A nanobody against chorismate mutase

An exposed leucine on a helix of chorismate mutase offers a nonpolar foothold in a site otherwise rich in acidic and polar side chains. The binder studied here is a nanobody, and both chains are numbered sequentially rather than by an antibody scheme. All structures and binding outcomes are computed, not measured.

Target sequence: MSVRAVRGAIQLERDDADEIQQATAELMSTIMERNGFTKDDFISAWFTSTPDLHADFPAHGARLMGFTDVPLMCSVEIDVTGAMPRVVRVMAHVESDKPRGEVQHVYLRGAEALRRDIAQ

Starting nanobody: EVQLVESGGGVVQPGGSLRLSCAASGFPISGFALYWYRQAAGIERELIASIARTGSTLYVDSVKGRFTISRDNSENTMYLQMNSLRAEDTGLYYCAAVRSTRRRRRFQIYWGQGTLVTVSS

Predicted structure:
């Protein structure tokens, strides 16, 4: 049994609790669908929000997906001048035998521009 | 008491359509974000569509372009229009409601009982 890391990001339109929850749920669902992962495969998930997102925790969106037994952490993203605004990111570790190069990292809704920071 | 009741499930051929309803009682849905989940046999319940209090919608990839979520706050009801149905859409469909609040209110999901959708020839 192997451990793999998967990254993802999604850009939101607003600092809104419903949108933070729904966008994070969409991000997690897409990661699972594109990789064939189930919730039971996840070891942990770490979320960051850019400083302009503070209406709710992204982890609540993961709870909507049923991540109730997976350790979750939320923190603020480093506030770099000129960085893309309104972004939720995730770094997750999963149990999977999928080759590292075949893991599908997921960038949604404007966050496609962030794909370049992972050797793609 | 918060109650959600789904209806509109049934048997349909591949390529067919169904419209599901989720009627709420005991609370006004206007204060809630609303969600549809699907549960296939032997699989955990999965989120498939959501609609915010503002009316903004989100869909998972597997249903985009085929399913449409909507809400009618005046009728206290949410809907899921399902078109171009496939065998893999078979399962129990649940609605859920989530109140987002500025206070330290406990995060809680209110669930319906489910309505069965079967897609088979």

The leucine is target L64, surrounded at the start by binder Y35, Y37, F107 and I109. On another helix, target D18 forms a salt bridge with binder R53, and target Q22 lies against binder Y35, S50 and L58. Each variant is built on, and compared with, the current lead, the best design so far.

(1) Owing to T54R, the predicted complex strengthens. In CDR2, T54 has no lasting partner, whereas the arginine lies against target R14 despite their like charges. Binder Y35 gains a hydrogen bond to target Q21, and binder S50 and S56 to target Q22, at the cost of some packing, so the benefit may be indirect. This variant becomes the current lead.

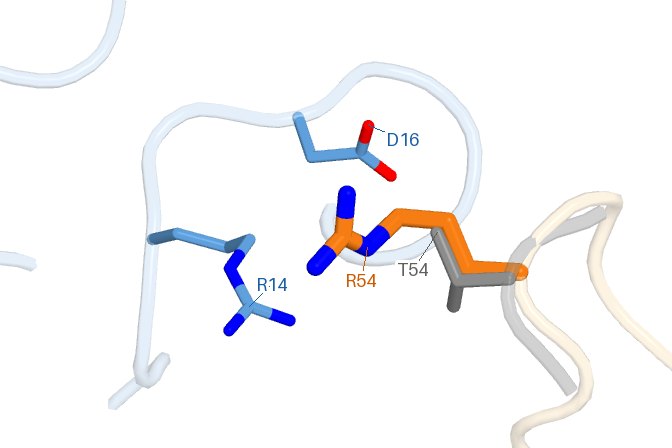
T54R beside target R14 and D16, with the old side chain gray, the new one orange and target residues blue. The close-ups each come from a single predicted structure, whose polar contacts are dashed; the text follows the consensus of the predictions, so the two can differ.

(2) R54Q makes predicted binding weaker. Glutamine removes the like-charge pairing with target R14 but also gives up the contact, and renewed packing of binder F107 against target R63 does not compensate. Relieving an apparent repulsion seems insufficient here, and R54 stays.

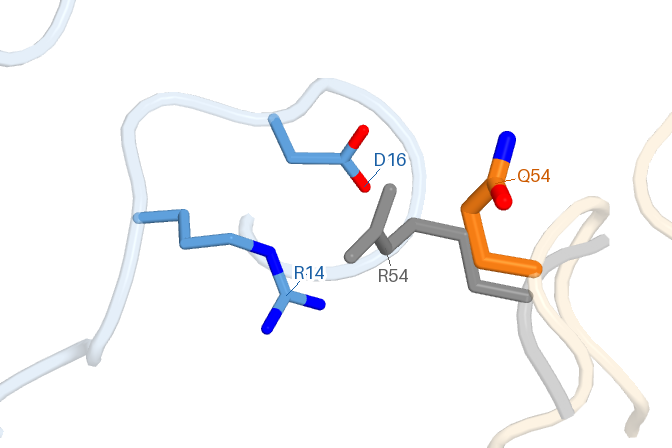
R54Q beside target R14 and D16.

(3) The S100R variant is expected to bind the target worse. In CDR3, S100 only grazes target A17 and D18, while arginine forms a salt bridge with target D56. Binder V98 also replaces I109 against target L64. The cost of accommodating and desolvating a long, charged side chain may exceed the return from the bridge. S100 is retained.

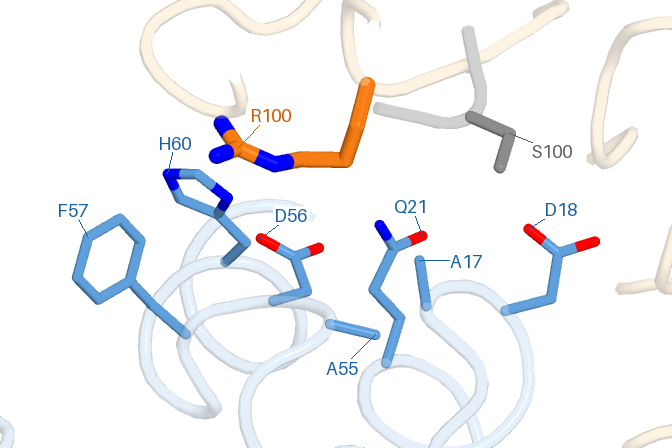
S100R among target A17, D18, Q21, D56 and H60.

(4) With F107L, the modelled complex strengthens. This CDR3 position rests on target H60 and L64 with either side chain. Elsewhere, binder L58 reaches target A25, binder V98 takes over from I109 at target L64, and binder Y35 loses its hydrogen bond to target Q21. The smaller hydrophobe may let its neighbours settle more favorably. F107L joins the current lead.

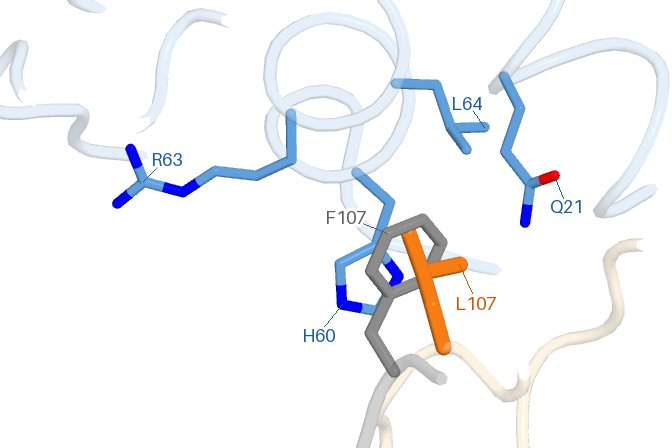
F107L with target Q21, H60, R63 and L64.

(5) R53H makes computed binding weaker. In CDR2, histidine preserves the backbone hydrogen bond to target D18 but exchanges arginine's salt bridge for a side-chain hydrogen bond. Binder L58 also leaves target A25. A mostly neutral ring is probably a poorer partner for the carboxylate than a full positive charge, and R53 remains.

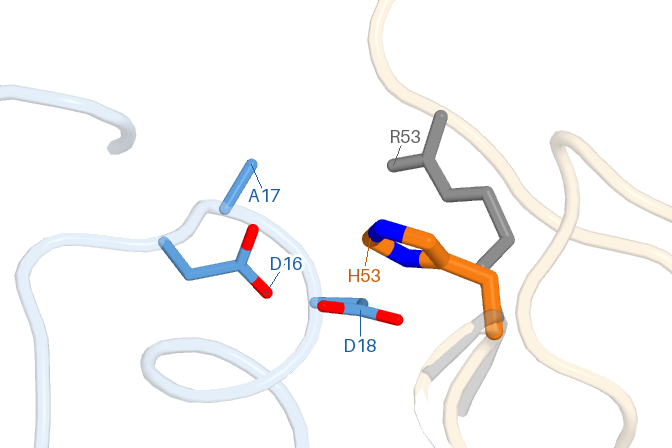
R53H beside target D16, A17 and D18.

(6) The L107H variant is predicted to bind worse. Histidine stays against target H60 and adds a hydrogen bond to it, but loses the leucine's contact with target L64. That nonpolar contact appears to be worth more than the new polar one. The current lead keeps L107.

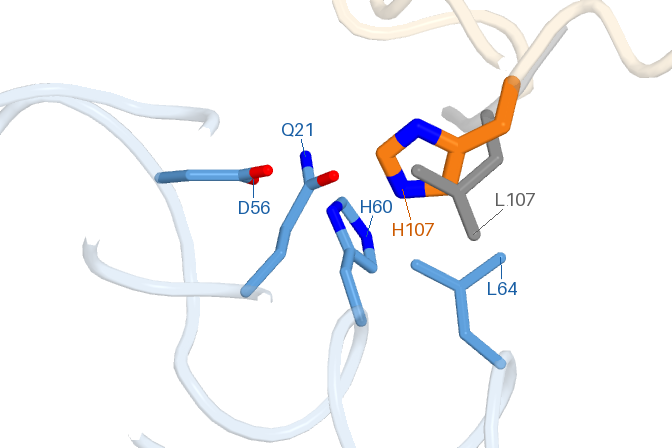
L107H with target Q21, D56, H60 and L64.

(7) After R54S, the predicted complex holds about as before. In the current lead, R54 touches target R14 and forms a salt bridge with target D16. Serine merely brushes R14, and binder S56 loses a hydrogen bond to target Q22. The contacts do not explain why serine matches arginine when threonine and glutamine, in an earlier background, do not. R54 is carried forward.

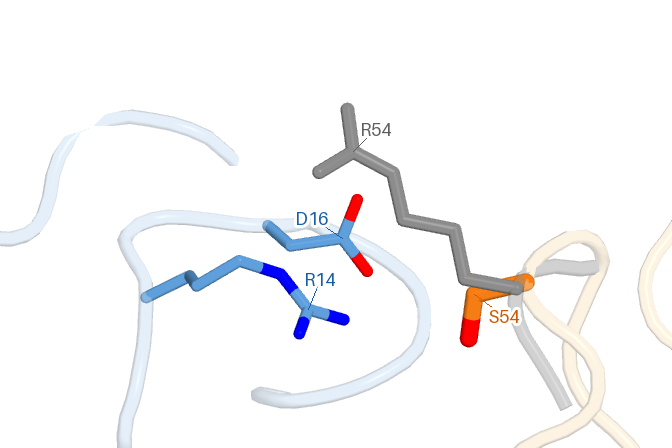
R54S beside target R14 and D16.

(8) A33E+R106Y makes predicted binding far weaker. Beforehand, A33 in CDR1 sits against target D18, and R106 in CDR3 hardly reaches target H60. The variant cannot be placed reliably on the target, so its contacts are unknown. Crowding a glutamate against an aspartate is a plausible cause, but neither mutation is tested alone. Both are dropped.

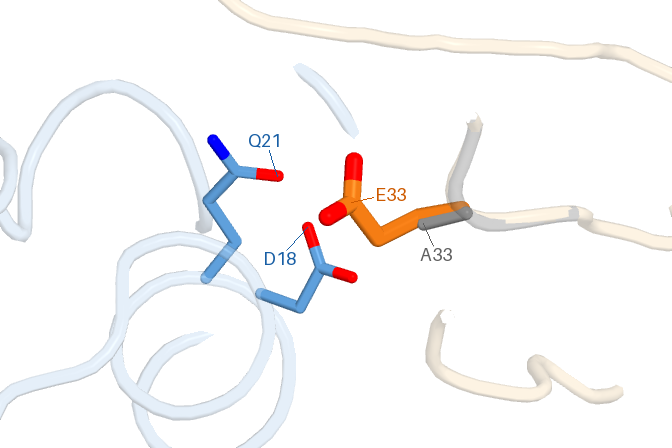
A33E laid onto the earlier design's pose, with target D18 and Q21.

(9) The A33N+S100H variant is expected to bind far worse. In the current lead, A33 touches target D18, and S100 now hydrogen-bonds to target Q21 and D56. With both enlarged, no dependable binding geometry emerges. Limited room at either position would fit the earlier results, though their shares cannot be separated. Neither mutation is kept.

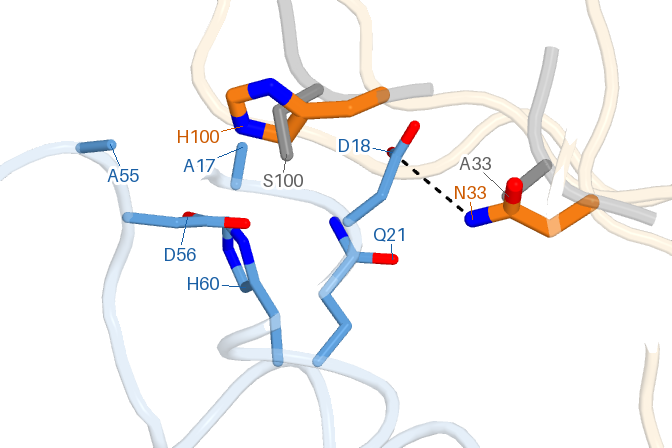
A33N+S100H among target D18, Q21, D56 and H60.

(10) Owing to R53Q+V98T, the modelled complex weakens greatly. Q53 retains the backbone hydrogen bond to target D18 but loses the salt bridge. In CDR3, V98 packs against target L64, whereas the similarly shaped but polar threonine only skims L64 and Q21. Either loss could contribute, and the current lead stands.

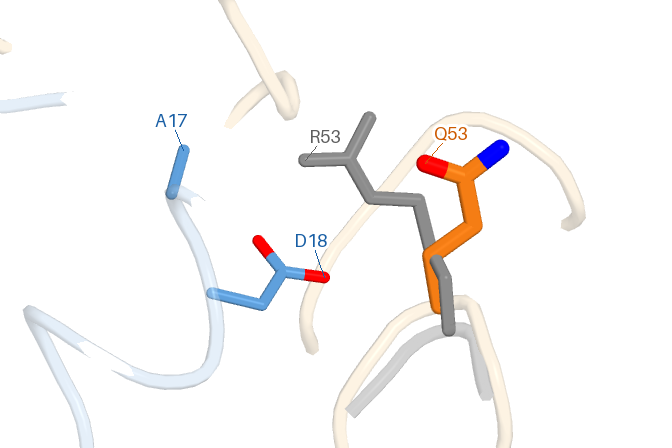
R53Q beside target A17 and D18.

(11) A52W makes computed binding far weaker. The CDR2 alanine touches only target D18, while tryptophan spreads over D18, E19 and Q22. Meanwhile, binder S50 and S56 lose their hydrogen bonds to target Q22. The bulky ring probably disrupts a polar network that matters more than the added surface. The mutation is discarded.

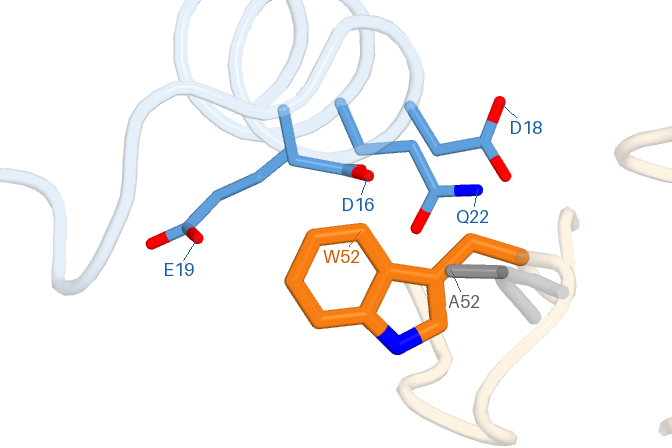
A52W with target D16, D18, E19 and Q22.

(12) The L58F variant is predicted to bind better. Like leucine, this CDR2 phenylalanine lies along target Q22, A25 and E26, and binder S50 gains a backbone hydrogen bond to Q22. The flat ring may fit the helix surface more closely while supporting the neighbouring polar network. L58F enters the current lead.

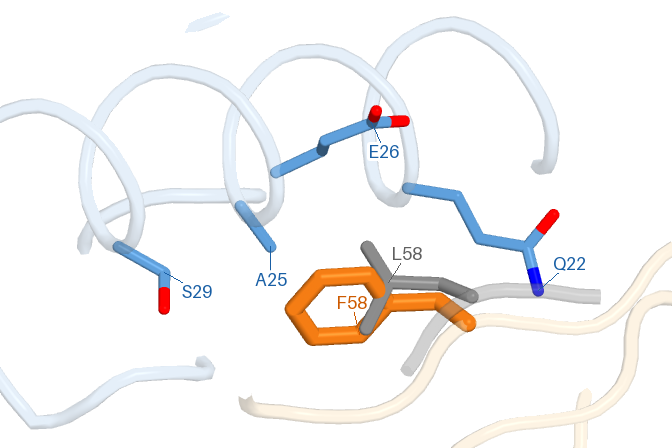
L58F with target Q22, A25, E26 and S29.

(13) With R54H+L107Y, the predicted complex weakens sharply. H54 has only glancing contact with target R14 and D16, and binder S56 loses a hydrogen bond to target Q22. Y107 stays on target H60 and bonds to D56, but leaves L64. This echoes L107H, although the paired mutations prevent assigning the loss to one position. Both are set aside.

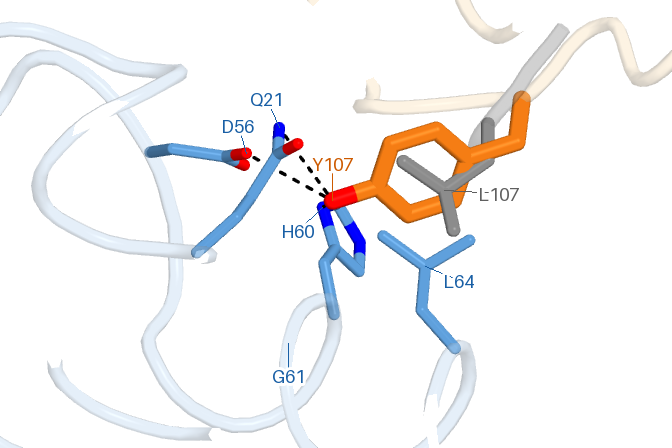
L107Y among target Q21, D56, H60 and L64.

(14) S100T makes modelled binding little different. Threonine keeps serine's hydrogen bond to target D56, packs against that residue and adds a bond to target Q21. Binder R105 also bonds to the backbone of target A55. A small hydroxyl side chain seems to suit this position, but the extra contacts bring no clear gain, so S100 stays.

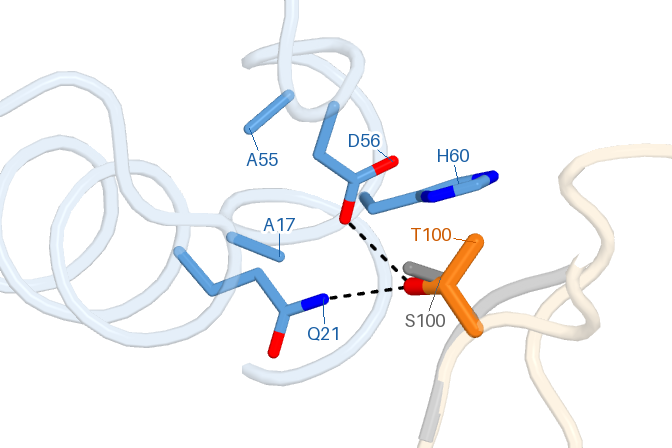
S100T among target Q21, A55, D56 and H60.

(15) The Y35W+A52T variant is expected to bind better. In CDR1, Y35 hydrogen-bonds to target Q21 and touches L64. Tryptophan gives up that bond and spans target Q21, Q22, A25 and L64, bridging two helices. T52 keeps alanine's contact with target D18 and adds Q22, sparing the hydrogen bonds lost with A52W. Binder I109 returns to target L64, while binder F58 leaves target A25. Broader packing is the likely benefit, though neither mutation is isolated. Both are kept.

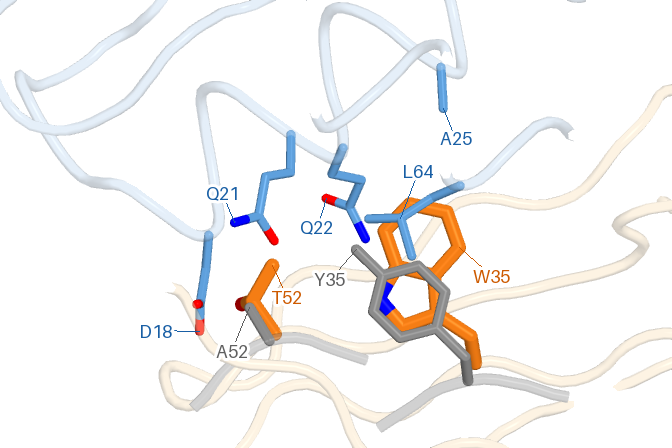
Y35W+A52T with target D18, Q21, Q22, A25 and L64.

The best design overall is Y35W+A52T+T54R+L58F+F107L. It is predicted to bind far better than the starting nanobody, with a confidently modelled interface.

Final nanobody: EVQLVESGGGVVQPGGSLRLSCAASGFPISGFALWWYRQAAGIERELIASITRRGSTFYVDSVKGRFTISRDNSENTMYLQMNSLRAEDTGLYYCAAVRSTRRRRRLQIYWGQGTLVTVSS

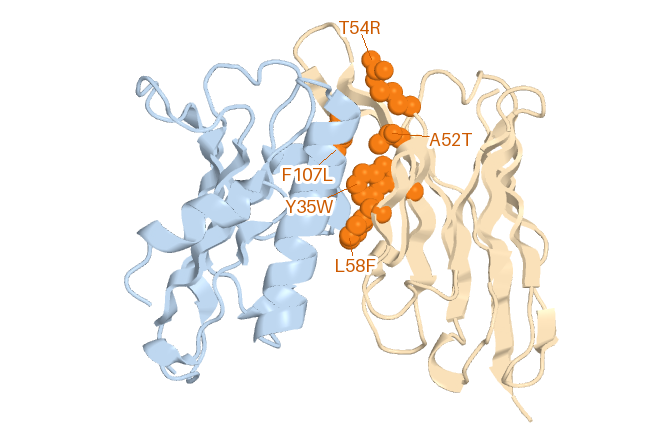
The whole final complex, with the target pale blue, the binder pale orange and side chains that differ from the start as orange spheres.

The predictions favor a binder organized around target L64, Q22 and D18. Target L64 calls for nonpolar cover, supplied by binder W35, V98, L107 and I109, with leucine preferred at 107. Target Q22 suits hydrogen bonds from binder S50 and S56, flanked by an aromatic ring at binder position 58 and a modest side chain at 52. Target D18 favors the positive charge of binder R53, with a small residue such as A33 alongside. Binder position 100 accepts serine or threonine facing target D56, and position 54 does about equally well with arginine or serine.

The predictions disfavor great bulk at binder position 52, arginine at 100, loss of charge at 53, and polar replacements at 107 that uncover target L64. Larger polar residues at binder position 33 are also suspect, though seen only in paired mutations. On this surface, an added hydrogen bond or salt bridge is no assurance of better predicted binding, especially when existing packing is surrendered to make it.